# Shaping a minibinder against ribose 5-phosphate isomerase B

The target is bacterial ribose 5-phosphate isomerase B, an enzyme that interconverts ribose 5-phosphate and ribulose 5-phosphate.

Target sequence: MAIGADHAGFTLKESVKSWLLAQGHTVLDVGTSSTDSVDYPDYAALVGEAVSGGAAERGVLMCGTGIGMAIAANKIPGVRAAVCGDVASARICREHNDANVLALGARATEREQALQIIAAWLATAFAGGRHARRVEKVMGLEQRDVSRVAAG

The starting minibinder has 67 residues, with two helices joined by a loop: DRRRREFERARKIYLFFLEAYEKGNVLDKNGQPVNSKKKTKSSKKQQKKIERFLERLRRRVLRYKRQ

This is the structural model for those sequences.
């Protein structure tokens, strides 16, 4: 499990880290390390690269709203990041979208609710079936304009 | 300039994961460092995967350095 946060998500990240460790998960914490102001795309890149490269199976990113983290992480090839504000969204993004990165808003989500979202997200399996084809099409968008080789 | 910033970002990413790997902070599914000398078949496969990832990051740094 890779986790990261900007300064707005720092305190939540430390709570999430403690909870994950207590549940027996391994954690690669990419920072930030304090409440000092930082740029969230740097941490989204570290978590995204960890997931894309196989250093972690999944990642959790935390900022004020979660939205910027998801936008930035989705720029990393192989990443499927979803912003979740409730347990239902966490389950759906796993079942339907095979989300491998979860984004949370520290200013939008209470600590206990964030833990419930993460627990549901971790426990929910990808459904496969028709969803696998759709996820494959989503991933195909990463190869725009460069996938075609002319006969020759 | 922008080229220097891109190089420094790529370098920071590479050094972060290299340090994590060398310190045993990259763990396999059993909670063991992927570079542990106590290896299963599964952990050897995971180690090779991480080493290829590190090499890709290293090559990215070198590409930006030459720019």
């Amino acid at each position: 499990m890779a986790i990261g946060a900007d300064h707005a998500g720092f305190t939540l990240k430390e709570s999430v880290k403690s909870w994950l460790l207590a549940q027996g998960h391994t954690v690669l914490d990419v920072g930030t390390s304090s409440t000092d102001s930082v740029d969230y795309p740097d941490y989204a890149a570290l978590v995204g690269e960890a997931v894309s490269g196989g250093a972690a199976e999944r990642g959790v990113l935390m900022c004020g709203t979660g939205i910027g983290m998801a936008i930035a992480a989705n720029k990393i090839p192989g990443v499927r990041a979803a912003v979740c504000g409730d347990v239902a969204s966490a389950r759906i993004c796993r079942e339907h979208n095979d989300a491998n990165v979860l984004a949370l808003g520290a200013r939008a989500t209470e600590r206990e609710q964030a833990l419930q979202i993460i627990a549901a997200w971790l426990a929910t399996a990808f459904a496969g079936g028709r969803h696998a084809r759709r996820v494959e099409k989503v991933m195909g968008l990463e190869q725009r304009d460069v996938s075609r080789v002319a006969a020759g | 300039d922008r080229r220097r910033r891109e190089f420094e970002r790529a370098r920071k990413i590479y050094l972060f994961f290299l340090e994590a790997y060398e310190k045993g902070n990259v763990l396999d599914k059993n909670g063991q460092p992927v570079n542990s000398k106590k290896k299963t078949k599964s952990s050897k496969k995971q180690q090779k995967k991480i080493e290829r990832f590190l090499e890709r990051l290293r090559r990215r740094v070198l590409r930006y350095k030459r720019q």

The site spans a target helix bearing Leu46, Glu49 and Ala50, the turn at Gly54 and Ala55, and a neighbouring stretch from Thr26 to Val30. Every structure and outcome here comes from computation, and nothing was measured. Each variant is compared with the current lead, initially the starting design, and substitutions always refer to the binder.

## 1. F17L, L27I and R60I

The binder's Phe17 packs on target Leu28, Leu46, Glu49 and Ala50, its Leu27 meets Thr26, and its Arg60 pairs with Glu49. What follows if all three change?

Predicted binding is much weaker, and no reliable binding geometry emerges. Losing the salt bridge may contribute, but the substitutions cannot be judged separately.

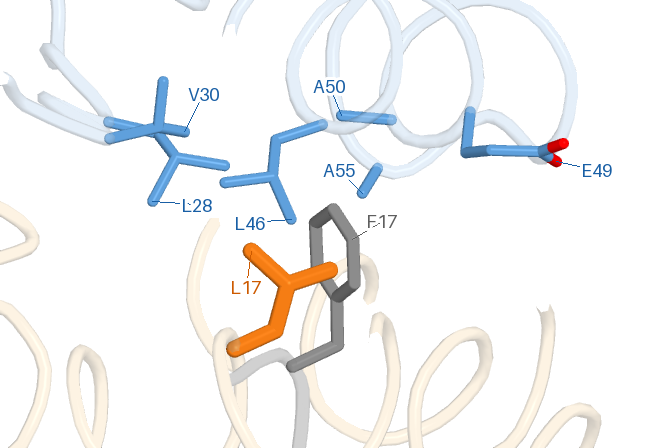
F17L near target Leu28, Leu46 and Ala50, with the old side chain gray, the new one orange and target residues blue. These views use one predicted model apiece and draw its polar contacts as dashes; the text follows the consensus of the predictions, so the two can differ.

## 2. I13F, F17L and L57A

Ile13 rests on target Leu46, Phe17 lies alongside, and Leu57 grazes target Glu49. Can bulk be redistributed among them?

The combination is predicted to be severely damaging and yields no dependable pose. Crowding at 13 or poorer internal packing at 57 could be responsible, so the recurrence of F17L does not establish its blame.

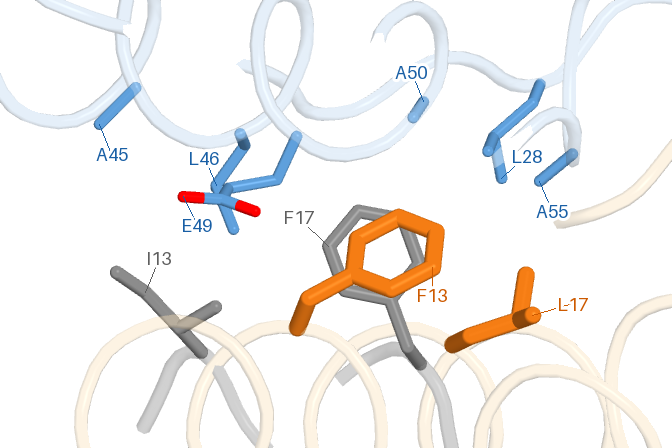
I13F and F17L beside target Ala45, Leu46 and Glu49.

## 3. E6R and F16M

Glu6 has no lasting target contact, while Phe16 covers target Leu28, Val30 and Leu46. How does a charge reversal fare alongside the loss of a ring?

This variant is expected to be a stronger binder and becomes the current lead. Arg6 stays free, Met16 meets target Tyr43 and Leu46, and the binder shifts. Its Lys12 now pairs with Asp42, Asn25 forms a backbone hydrogen bond with Asp29, and Phe17 trades Glu49 for Val30. Binder Leu27 and Lys49 leave Thr26 and Gly54, respectively. Flexible methionine may permit this reseating, though its effect is not isolated.

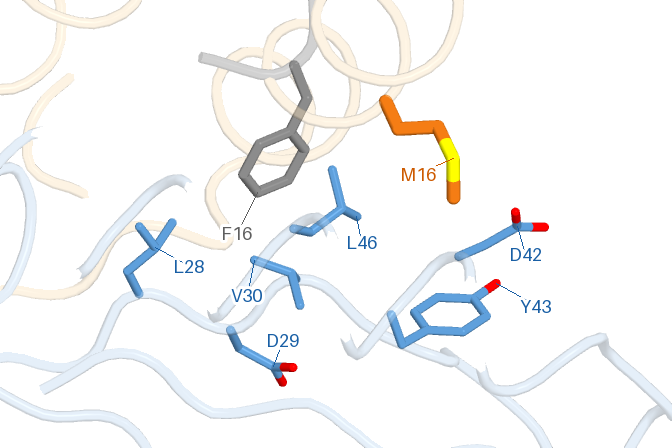
F16M among target Leu28, Val30, Tyr43 and Leu46.

## 4. L27A, R56K and R60A

Leu27 now packs on target Leu21 and bonds to the Val27 backbone. Arg56 hydrogen-bonds to the target's Gly53 backbone, and Arg60 pairs with Glu49. Will smaller side chains serve?

Predicted binding is far weaker. Ala27 keeps only the backbone bond, Lys56 merely brushes Gly53, and the salt bridge disappears. These losses probably add up.

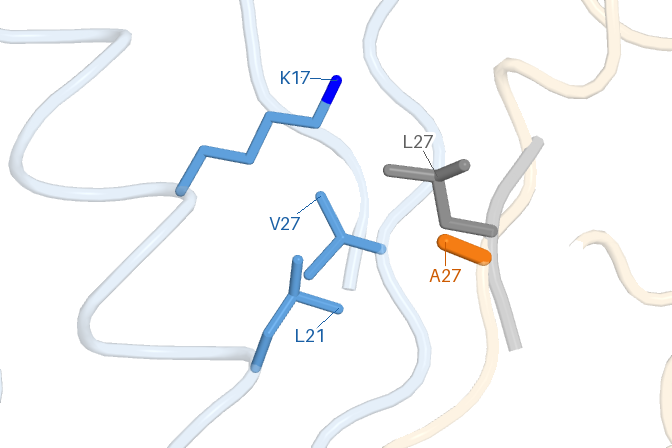
L27A near target Lys17, Leu21 and Val27.

## 5. D28Q

The binder's Asp28 only skims target Leu21, His25 and Thr26. Does a longer, neutral side chain matter here?

The substitution is predicted to be damaging. Glutamine makes the same faint contacts, so they offer no explanation.

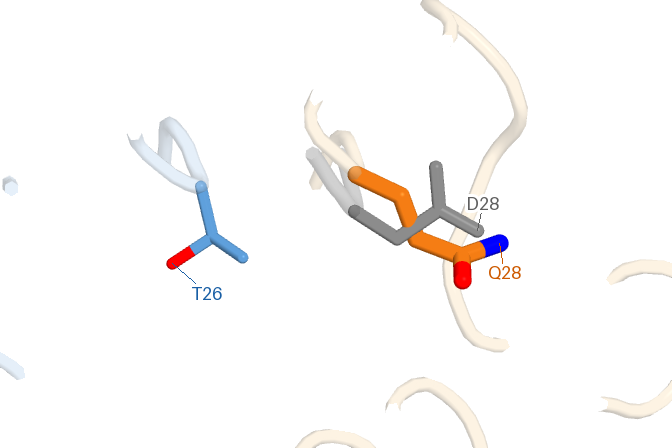
D28Q beside target Thr26.

## 6. M16F, K49R and F53P

Met16 touches target Tyr43 and Leu46, binder Lys49 rests on Ala55, and Phe53 spans Glu49, Ala50, Gly53 and Ala55. What happens when all three are replaced?

The variant is expected to be a far weaker binder, with no trustworthy pose. Proline is a plausible culprit, since it removes a broad ring and tends to break helices, but it is not tested alone.

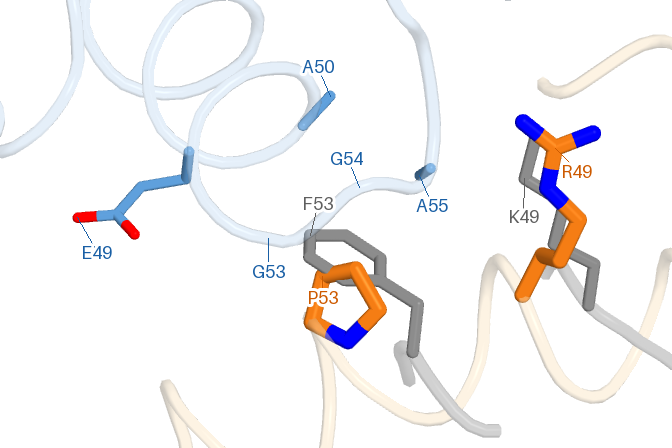
F53P and K49R facing target Glu49, Gly53, Gly54 and Ala55.

## 7. I50F

Ile50, in the binder's second helix, packs on target Ala55. Is there room for an aromatic ring?

Predicted binding is stronger, and I50F joins the current lead. Phe50 reaches target Leu28, while Phe17 regains contact with Glu49. The larger side chain probably fills hydrophobic space that isoleucine leaves open.

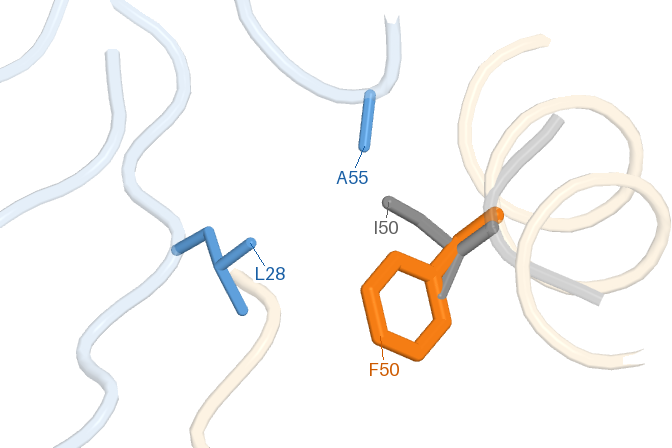
I50F with target Leu28 and Ala55.

## 8. D28L

Asp28 still sits lightly against target Leu21, His25 and Thr26. How does a hydrophobic replacement do?

It is predicted to be highly damaging. Leucine gains no contact, and binder Gln46 loses its packing on target Thr26. Taken with D28Q, this suggests that aspartate helps through its charge or by shaping the loop.

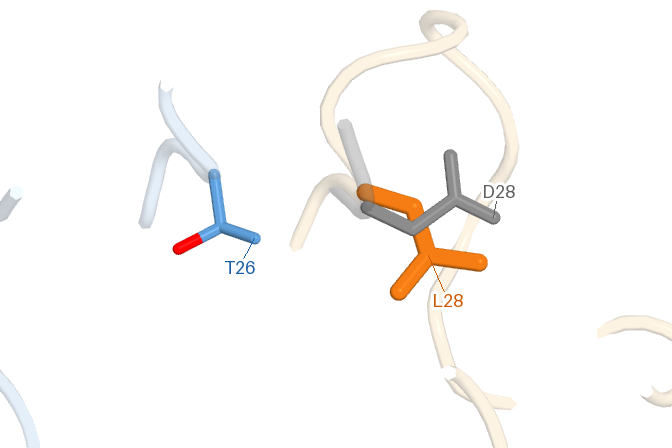
D28L next to target Thr26.

## 9. K29S and S42E

Lys29 lies on target Gly24, and Ser42 has no steady partner. What comes of removing a positive charge and adding a negative one?

The pair is predicted to be tolerated, with essentially no change, and is not kept. Ser29 still meets Gly24 and Glu42 grazes target Thr26, suggesting that both positions are peripheral.

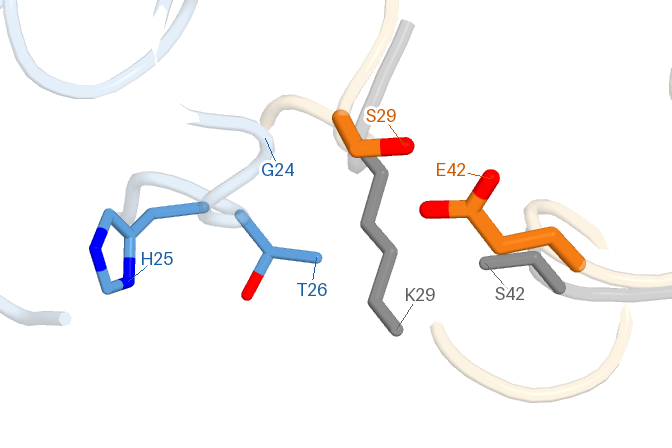
K29S and S42E near target Gly24, His25 and Thr26.

## 10. I13Q and F17Y

Ile13 packs on target Leu46 and Glu49, while Phe17 touches both, plus Leu28, Val30 and Ala50. Do polar groups belong here?

Predicted binding is much weaker. Tyr17 hydrogen-bonds to the backbone of target Leu46 and Ala50, but both new residues pack only on Leu46. The bonds may not repay the cost of burying polar groups.

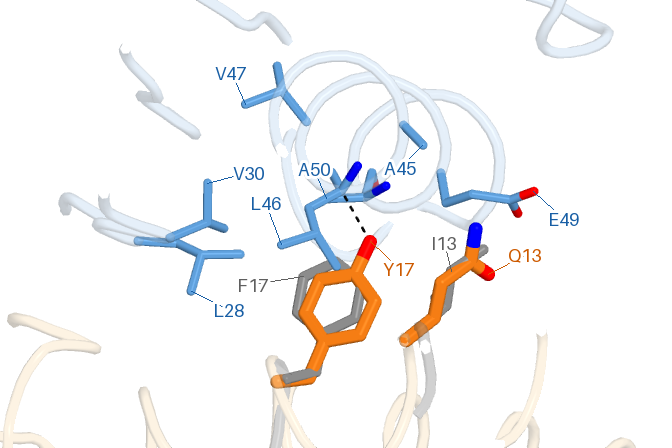
F17Y and I13Q near target Leu28, Leu46 and Ala50.

## 11. M16L, F17M and L27Y

Met16 and Phe17 share target Leu46, and Leu27 lies on target Leu21 and Val27. Can other largely nonpolar residues stand in?

Predicted binding is about the same, so the current lead stays. Leu16 keeps Leu46, Met17 retains most of the ring's partners, and Tyr27 preserves both packing and backbone bond. Position 17 apparently needs no aromatic ring.

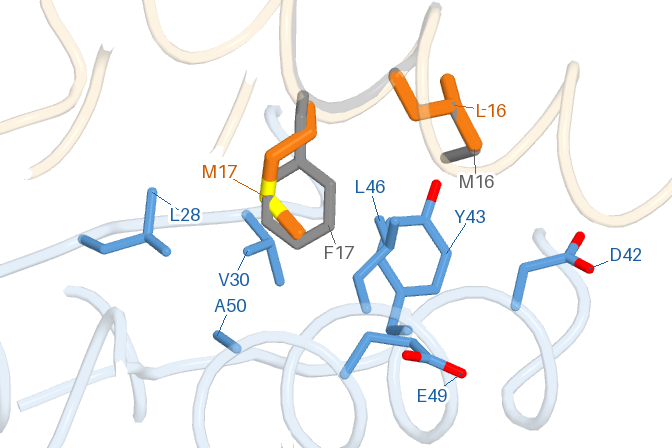
F17M and M16L around target Leu28, Val30 and Leu46.

## 12. F17Y, K29H and Q46M

Phe17 covers the hydrophobic patch around target Leu46, Lys29 meets Gly24, and binder Gln46 meets Thr26. How does tyrosine fare in this company?

The variant is expected to be a much weaker binder, and no credible pose is found. A hydroxyl at 17 is again suspect, though never isolated.

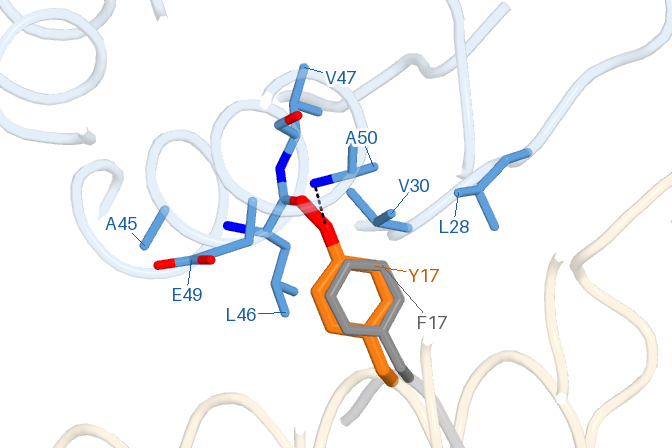
F17Y among target Leu28, Val30, Leu46 and Ala50.

## 13. R9L, M16R and L27Q

Arg9 has no stable partner, Met16 contacts target Tyr43 and Leu46, and Leu27 holds target Leu21 and Val27. What if polar and nonpolar character are exchanged?

This is predicted to be strongly damaging. Leu9 stays free and Arg16 bonds to the target's Val30 backbone, but Gln27 only brushes Thr26. The loop's backbone bonds to target Val27 and Asp29 both vanish, and that loosening probably outweighs the gain.

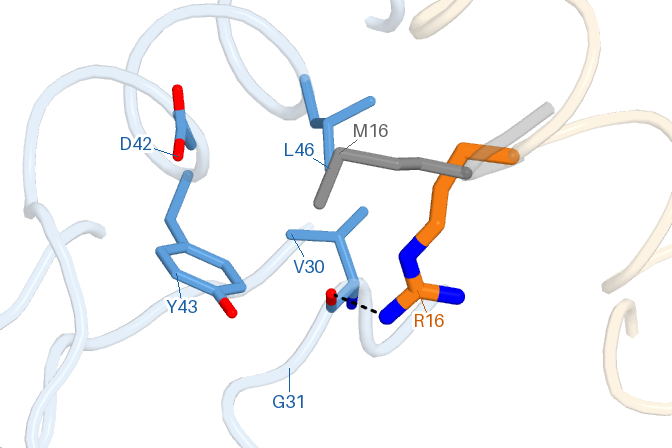
M16R near target Val30, Tyr43 and Leu46.

## 14. R2F, M16S and F17L

Arg2 grazes target Val149, Met16 packs on Tyr43 and Leu46, and Phe17 spreads from Leu28 to Ala50. What results from adding a ring at 2 and shrinking the other two?

The combination is predicted to be advantageous and becomes the current lead. Phe2 makes no lasting contact, and Ser16 and Leu17 pack only on target Leu46. Binder Phe50 adds Ala55 as binder Lys49 leaves it. Smaller residues may let the helices settle better, but the contacts do not clearly explain the gain.

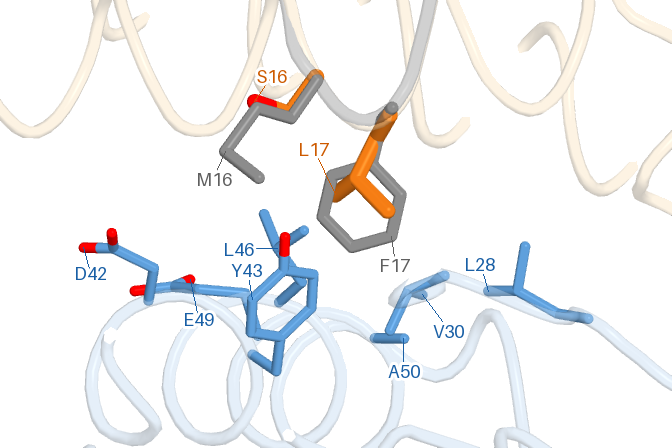
F17L and M16S near target Val30, Tyr43 and Leu46.

## 15. K29M, Q46T and K49F

Binder Lys29 touches Gly24, Gln46 packs on Thr26, and Lys49 now hydrogen-bonds to the Gly54 backbone. Do less polar residues suit these target edges?

Predicted binding is weaker. Met29 keeps Gly24, Thr46 hardly reaches Thr26, and Phe49 packs on Gly54 and Ala55 without the hydrogen bond. The added packing may not cover those losses.

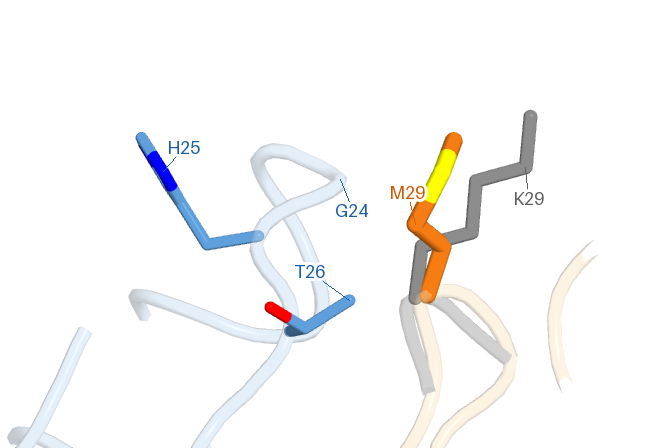
K29M beside target Gly24, His25 and Thr26.

## 16. F53N

Phe53 lies across target Glu49, Ala50, Gly53 and Ala55. Can a small amide take its place?

The substitution is predicted to be very damaging. Asn53 bonds to the Glu49 backbone but packs only on Gly53 and Ala55. Binder Arg56 redirects its hydrogen bonding to Glu49, and the loop loses some packing. This shallow surface seems to need the ring's breadth.

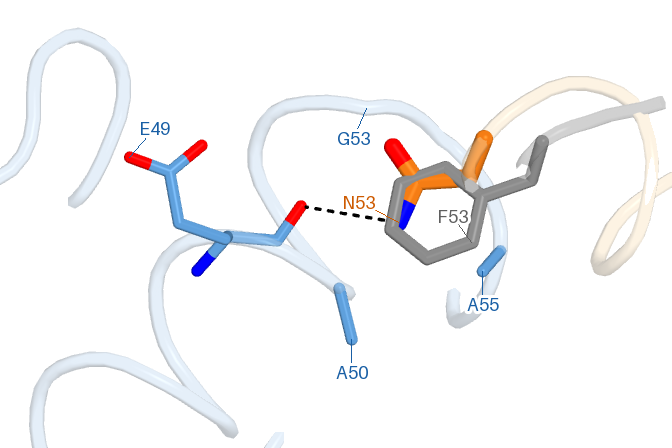
F53N against target Glu49, Ala50, Gly53 and Ala55.

## What this target wants

The best design is variant 14, which carries R2F, E6R, F16S, F17L and I50F. It is expected to be a far stronger binder than the start, and its interface is modelled with confidence.

Final sequence: DFRRRRFERARKIYLSLLEAYEKGNVLDKNGQPVNSKKKTKSSKKQQKKFERFLERLRRRVLRYKRQ

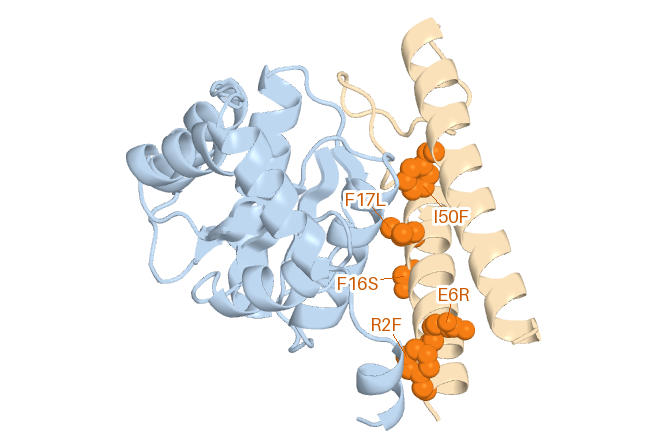
The final complex, with the target pale blue, the binder pale orange and side chains that differ from the start as orange spheres.

The predictions favor phenylalanine at binder positions 50 and 53, covering target Leu28, Ala50 and Ala55. Around target Leu46 they favor nonpolar residues at 13 and 17, while 16 can be small. The binder's loop does best with Asp28, a sizeable hydrophobic residue at 27, and backbone bonds to target Val27 and Asp29.

At the rim, the favored design pairs Lys12 with target Asp42 and Arg60 with Glu49, while its Lys49 and Arg56 bond to the backbone at Gly54 and Gly53. The predictions argue against replacing Asp28 or Phe53 and, less directly, against tyrosine at 17, a small or polar residue at 27, or stripping away these rim contacts.